User: What chemical problem does this site on the PKD domain of human polycystin-1 pose for a nanobody?

Target: LRATPSPEARVLQGVLVRYSPVVEAGSDMVFRWTINDKQSLTFQNVVFNVIYQSAAVFKLSLTASNHVSNVTVNYNVTVERMNRMQ

Starting binder: EVQLVESGGGVVQPGRSLRLSCAASGFTFSDYSMHWVRQAPGKGLEWIGNIYSGGDTDYNPSLKSLVTISRDDSTNTLYLQMNSLRAEDTAIYYCARSATADYGYILPDQWGKGTLVTVSS

Computed backbone of the complex, before any changes:
Amino acid sequence: LRATPSPEARVLQGVLVRYSPVVEAGSDMVFRWTINDKQSLTFQNVVFNVIYQSAAVFKLSLTASNHVSNVTVNYNVTVERMNRMQ
Amino acid sequence: EVQLVESGGGVVQPGRSLRLSCAASGFTFSDYSMHWVRQAPGKGLEWIGNIYSGGDTDYNPSLKSLVTISRDDSTNTLYLQMNSLRAEDTAIYYCARSATADYGYILPDQWGKGTLVTVSS
């Protein structure tokens, strides 16, 4: 289980990121995303859209579950300030 | 069905102002935070700002002096006022809805199809 694109790759403040889960095996998976262990409104949608507003480090969690398993992966998302182009 | 429809785009000259609208339907507009996001050709999506259900606003710091977001809950309409437009402001402008309280991030759950703004002399 992992998120793509990599949440630990460079992330810019104010830029939308669209995360998708990657599961090598299993079916009927339900996905849940949280940031900083806060309750997020996430549906069984495959894509998690987020815009980071602060230049800070956020904890992103992805949980995949079905009737037999529950797997969580965590990431540190480092958000950098965006430079405006002239 | 939830719908967000942007309008007001077009070709404008540099230095001019433009006001975009986003018509909302299919949900209780006044309960939601609303956002403007843009995408320049060949670039990623850039957040412009948001307006909370109570009317307070937050802006992308790099755009704060150039834009104003407002809402009219009686007509279910979101607005983006843009001033002193430059060629780099050429983009597709999207409105988006978010249900979550802001904790340093935004979770858009509904998007419009966008309206094109071209800034060209």

Model: The site consists of strands and loops that mix hydrophobic and polar groups. A binder must cover the former while making up for the hydrogen bonds to water that the latter lose. All structures and binding changes here are computed, with none measured. Numbering is sequential along each chain, not by antibody convention, and each trial is compared with the baseline, the best design so far.

User: Does changing binder Gly104 to Glu, in CDR3, reduce its hold on the target?

Model: No, the predicted hold is about the same. Neither version is placed reliably on the target, so contacts offer no explanation.

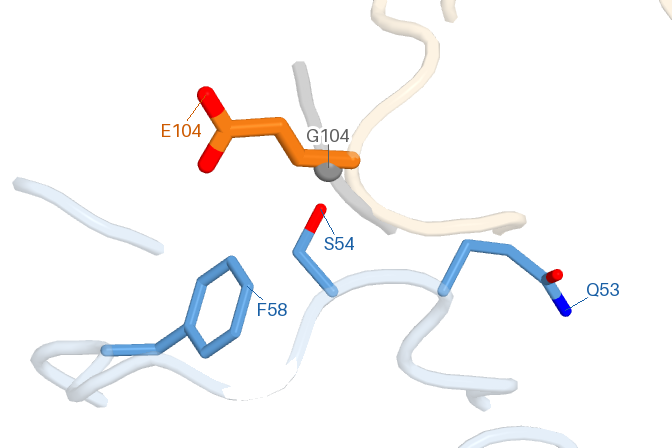
Gly104 to Glu, with the old residue gray, the new one orange, and target Gln53, Ser54 and Phe58 blue. Dashes in these pictures mark polar contacts in a single prediction; a bond that most other predictions lack is treated as absent in the text.

User: After Tyr105 to Phe, next along CDR3, how well does it bind?

Model: About as well as before, by prediction. The ring loses its hydroxyl, and the binding geometry remains uncertain.

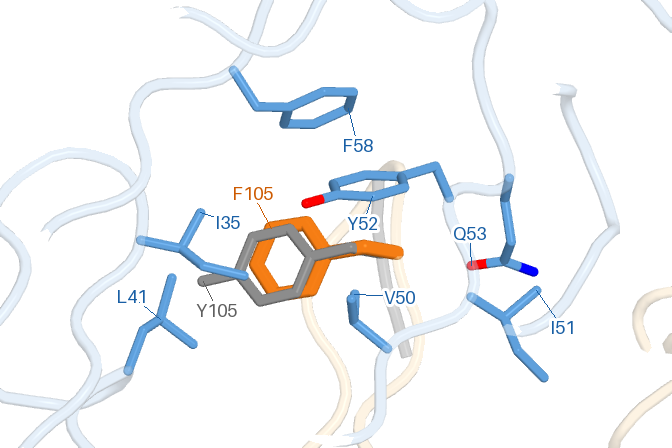
Tyr105 to Phe, with target residues including Ile35, Tyr52 and Phe58.

User: Would Asn50 to Leu, in CDR2, be worth keeping?

Model: No, predicted binding declines. A polar amide gives way to a hydrocarbon of similar size, but without a dependable pose the cause is unclear.

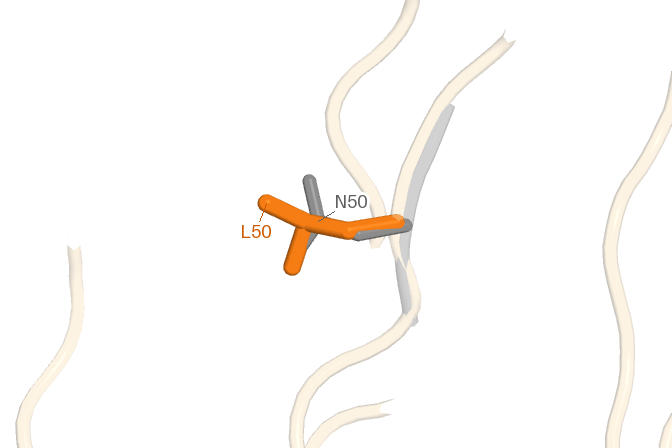
Asn50 to Leu, with the old binder laid onto the new pose and no target residue close enough to draw.

User: What's the verdict on Gly104 to Ile?

Model: Unfavourable, with weaker predicted binding. Isoleucine adds hydrophobic bulk, though no trustworthy contacts link that to the decline.

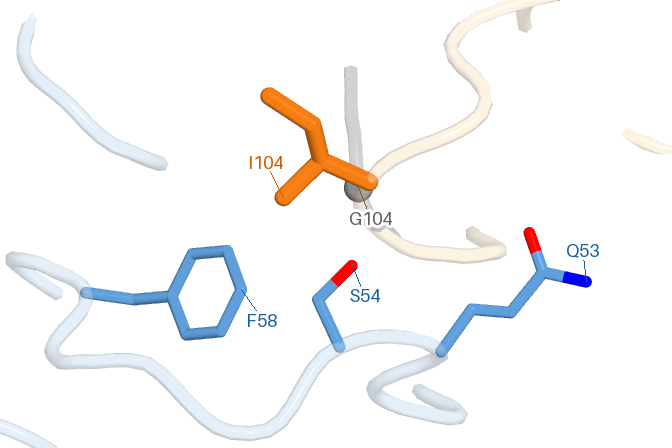
Gly104 to Ile, beside target Gln53, Ser54 and Phe58.

User: How does Gly104 to Thr affect the bound state?

Model: Its computed stability barely changes with this smaller, polar side chain, and the pose is still unsettled. The starting design remains the baseline.

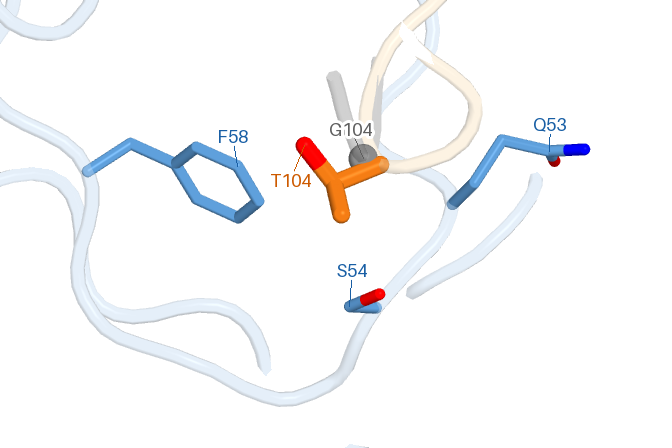
Gly104 to Thr, beside target Gln53, Ser54 and Phe58.

User: Does Leu107 to Val, in CDR3, strengthen binding?

Model: Yes, predicted binding strengthens, making this the baseline. A credible pose now emerges, with Val107 against target Phe43 and Phe48. The shorter hydrophobic side chain may fit these rings better, although leucine's contacts are unknown.

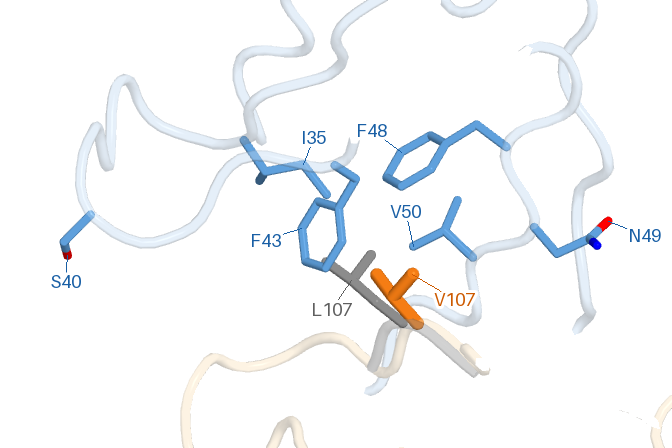
Leu107 to Val, with target residues including Phe43 and Phe48.

User: On this baseline, does Gly104 to Glu reduce the hold?

Model: Yes, the predicted hold is probably reduced, so the baseline stands. Glycine forms backbone hydrogen bonds with target Gln53 and Ser54. Glutamate reaches target Phe58 but keeps only the Gln53 bond. Among other shifts, binder Trp47 stops resting against target Gly14. The losses may outweigh the new packing.

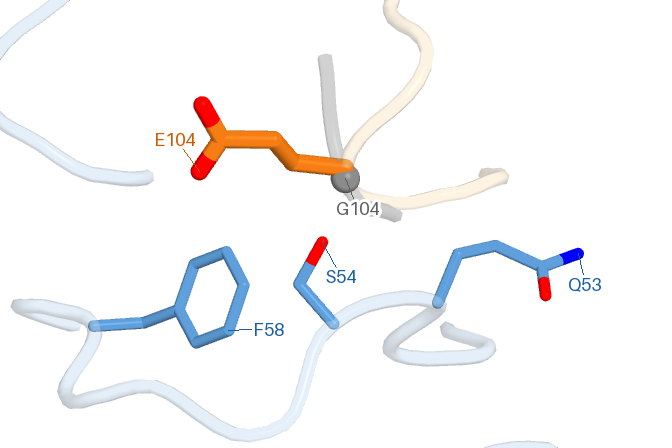
Gly104 to Glu, with target Gln53, Ser54 and Phe58.

User: After Gly104 to Glu together with Ile106 to Ser, how well does it bind?

Model: Better than before, by prediction, and both replacements enter the baseline. Glu104 keeps both of glycine's backbone bonds and lies against target Ser54 and Phe58. Position 106 retains its backbone bond to target Ile51, but where isoleucine leans on target Gln53, serine hydrogen-bonds to it, as binder Asp58 now does too. Since Glu104 alone is probably harmful, serine seems to make the difference, plausibly by giving that amide a polar partner.

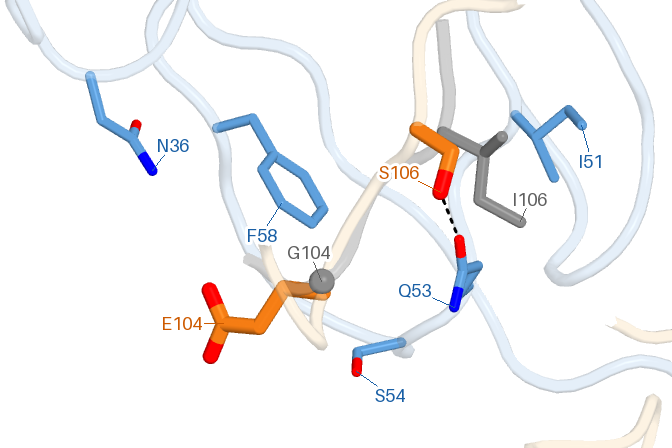
Gly104 to Glu and Ile106 to Ser, with target residues including Ile51, Gln53, Ser54 and Phe58.

User: Would Asp102 to Ser with Val107 to Tyr, both in CDR3, be worth keeping?

Model: No, modelled binding declines. Position 102 trades a salt bridge with target Lys38 for a backbone hydrogen bond to target Gln53. Tyr107 keeps target Phe48 but leaves Phe43, instead reaching Thr42 and bonding to the Ser40 backbone. The lost charge or the larger ring could be responsible; this trial cannot separate them.

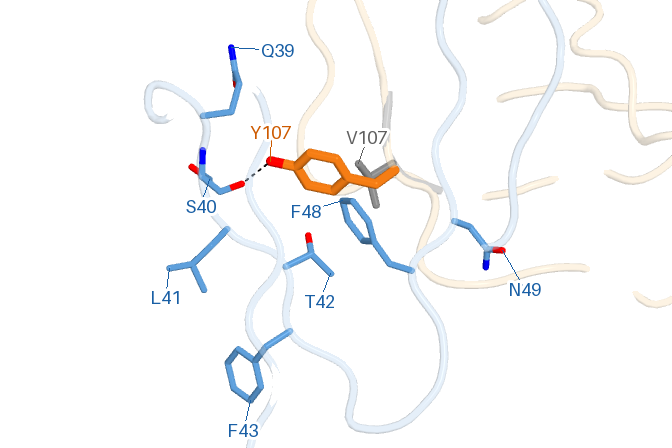
Val107 to Tyr, with target residues including Ser40, Thr42, Phe43 and Phe48.

User: What's the verdict on Val107 to Pro?

Model: Unfavourable, with binding expected to weaken. Proline touches the same two target phenylalanines as valine, so those contacts do not explain it. Its ring may constrain a stretch of CDR3 that pairs with the target backbone.

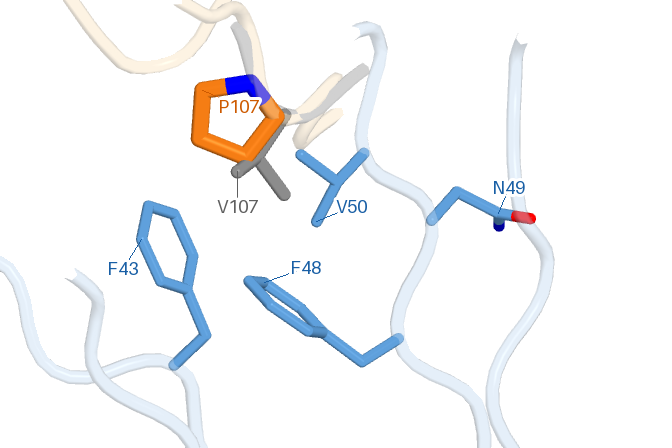
Val107 to Pro, with target Phe43, Phe48, Asn49 and Val50.

User: How would you characterise the impact of Tyr103 to Ile plus Ser106 to Leu?

Model: The modelled bound state is destabilised. Position 103 only grazes the target either way. Leu106 keeps the backbone bond to target Ile51 but replaces serine's hydrogen bond to Gln53 with simple packing. Binder Asp58 also loses its bond to Gln53, and binder Glu104 its contacts with target Ser54. These polar losses are a plausible cause, though neither replacement is tested alone.

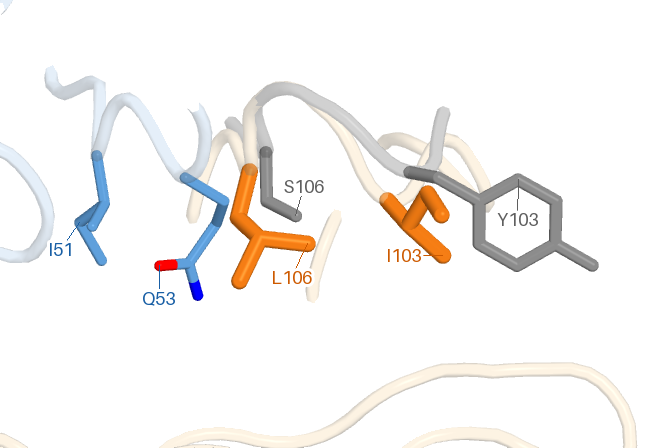
Tyr103 to Ile and Ser106 to Leu, with target Ile51 and Gln53.

User: Does Pro108 to Ile, in CDR3, strengthen binding?

Model: Yes, computed binding is stronger, and Ile108 joins the baseline. Proline rests against target Asn49 and Ile51 but has no backbone NH to donate. Isoleucine has one, and forms a backbone hydrogen bond with Asn49 while still covering Ile51, which likely extends the strand pairing. Binder Asn50 also gains a bond to target Gln53.

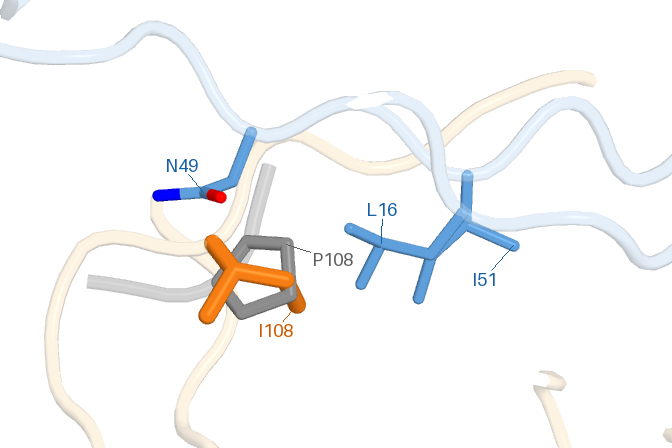
Pro108 to Ile, with target Leu16, Asn49 and Ile51.

User: Does Asp102 to His loosen the hold?

Model: No, the predicted hold is essentially unaffected, and aspartate stays. The salt bridge with target Lys38 becomes a packing contact, while binder Pro61 and Ser62 gain bonds to target Arg84. Either the charge pair matters little or the new contacts compensate.

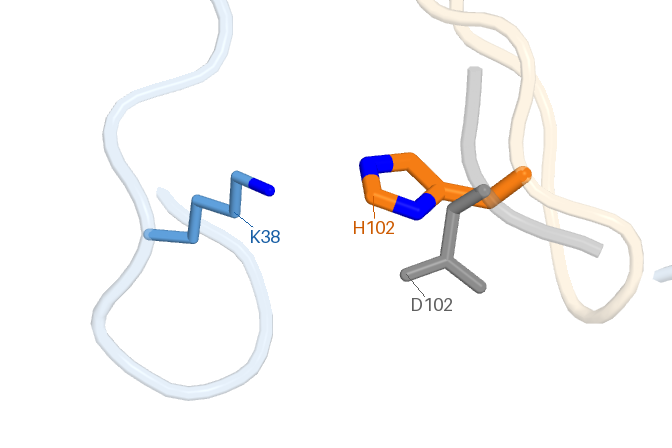
Asp102 to His, beside target Lys38.

User: After Glu104 to Val, how well does it bind?

Model: It is expected to bind about as well, so glutamate stays. Valine preserves the backbone bonds to target Gln53 and Ser54 and the packing against Ser54 and Phe58. This suggests that glutamate's charge contributes little here.

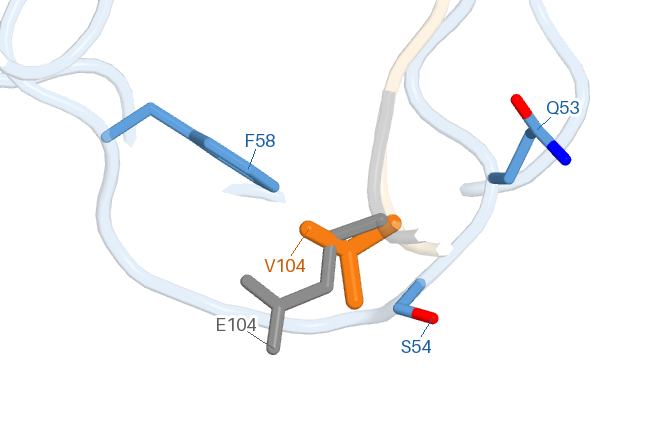
Glu104 to Val, with target Gln53, Ser54 and Phe58.

User: Would Ile108 to Thr be worth adopting?

Model: Not especially; predicted binding barely changes, and the baseline stands. Threonine loses the contact with target Ile51 but keeps the backbone bond to Asn49. That supports the bond, more than hydrophobic bulk, as isoleucine's advantage over proline.

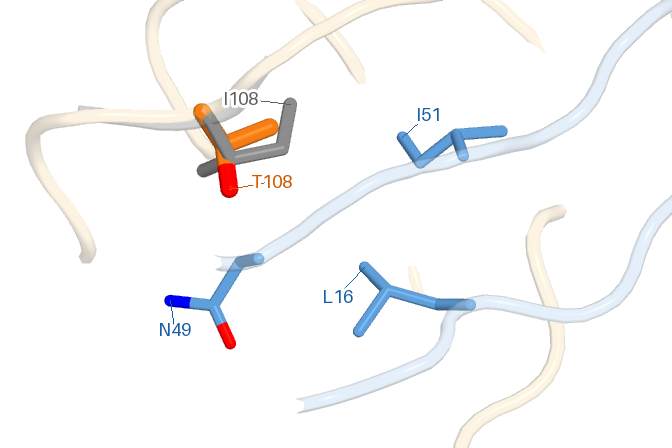
Ile108 to Thr, with target Leu16, Asn49 and Ile51.

User: What's the verdict on Ser106 to Trp?

Model: Unfavourable, with weaker computed binding. Tryptophan keeps the backbone bond to target Ile51 and lies across Ile51 and Gln53, but serine's hydrogen bonds to Gln53 disappear. Binder Leu45 also loses its backbone bond with target Leu16. As in the leucine trial, a bulky side chain seems a poor substitute for the small hydroxyl.

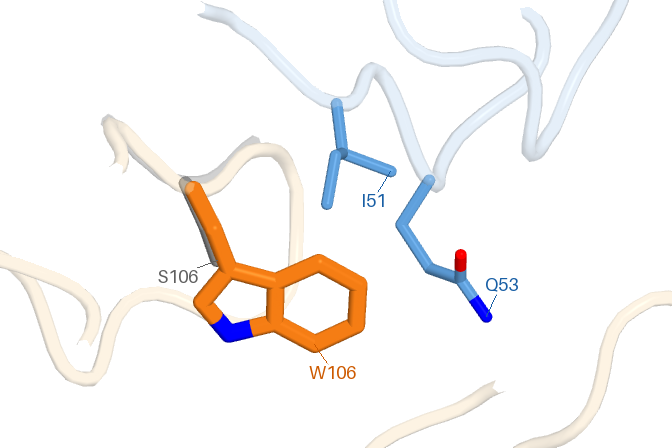
Ser106 to Trp, beside target Ile51 and Gln53.

User: Which design ranks best overall?

Model: The one carrying Gly104 to Glu, Ile106 to Ser, Leu107 to Val and Pro108 to Ile. Its predicted binding is far better than the start's, with moderate confidence in the modelled interface.

Final binder: EVQLVESGGGVVQPGRSLRLSCAASGFTFSDYSMHWVRQAPGKGLEWIGNIYSGGDTDYNPSLKSLVTISRDDSTNTLYLQMNSLRAEDTAIYYCARSATADYEYSVIDQWGKGTLVTVSS

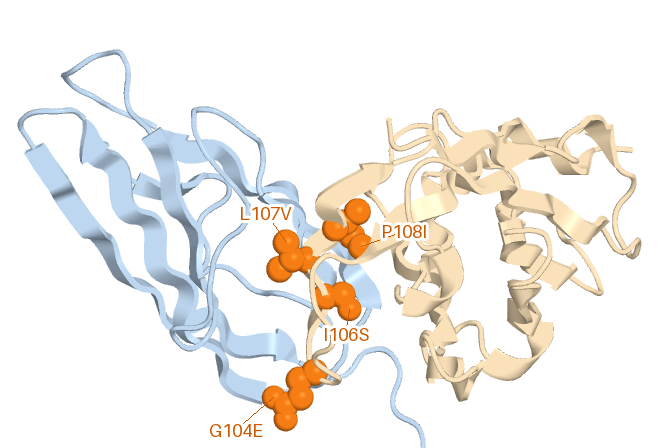
The final complex, with the target pale blue, the binder pale orange and side chains that differ from the start as orange spheres.

User: What does this target want from a binder?

Model: The predictions favour a CDR3 that pairs backbone to backbone with the target: binder position 104 with Gln53 and Ser54, 106 with Ile51, and 108 with Asn49. Binder Tyr105 sits against target Ile35, Tyr52 and Phe58. The framework adds backbone bonds from Leu45 and Trp47 to target Leu16 and Gly14, though no trial varies those positions.

For side chains, they favour a small hydrogen-bonding residue at 106, joining binder Asn50 and Asp58 around target Gln53, and a compact hydrophobic valine at 107 against target Phe48. There is latitude elsewhere: Asp or His at 102, Glu or Val at 104 alongside Ser106, and Ile or Thr at 108. They disfavour bulk at 106, proline at 107 or 108 and, less certainly, larger residues at 107 or leucine at binder position 50.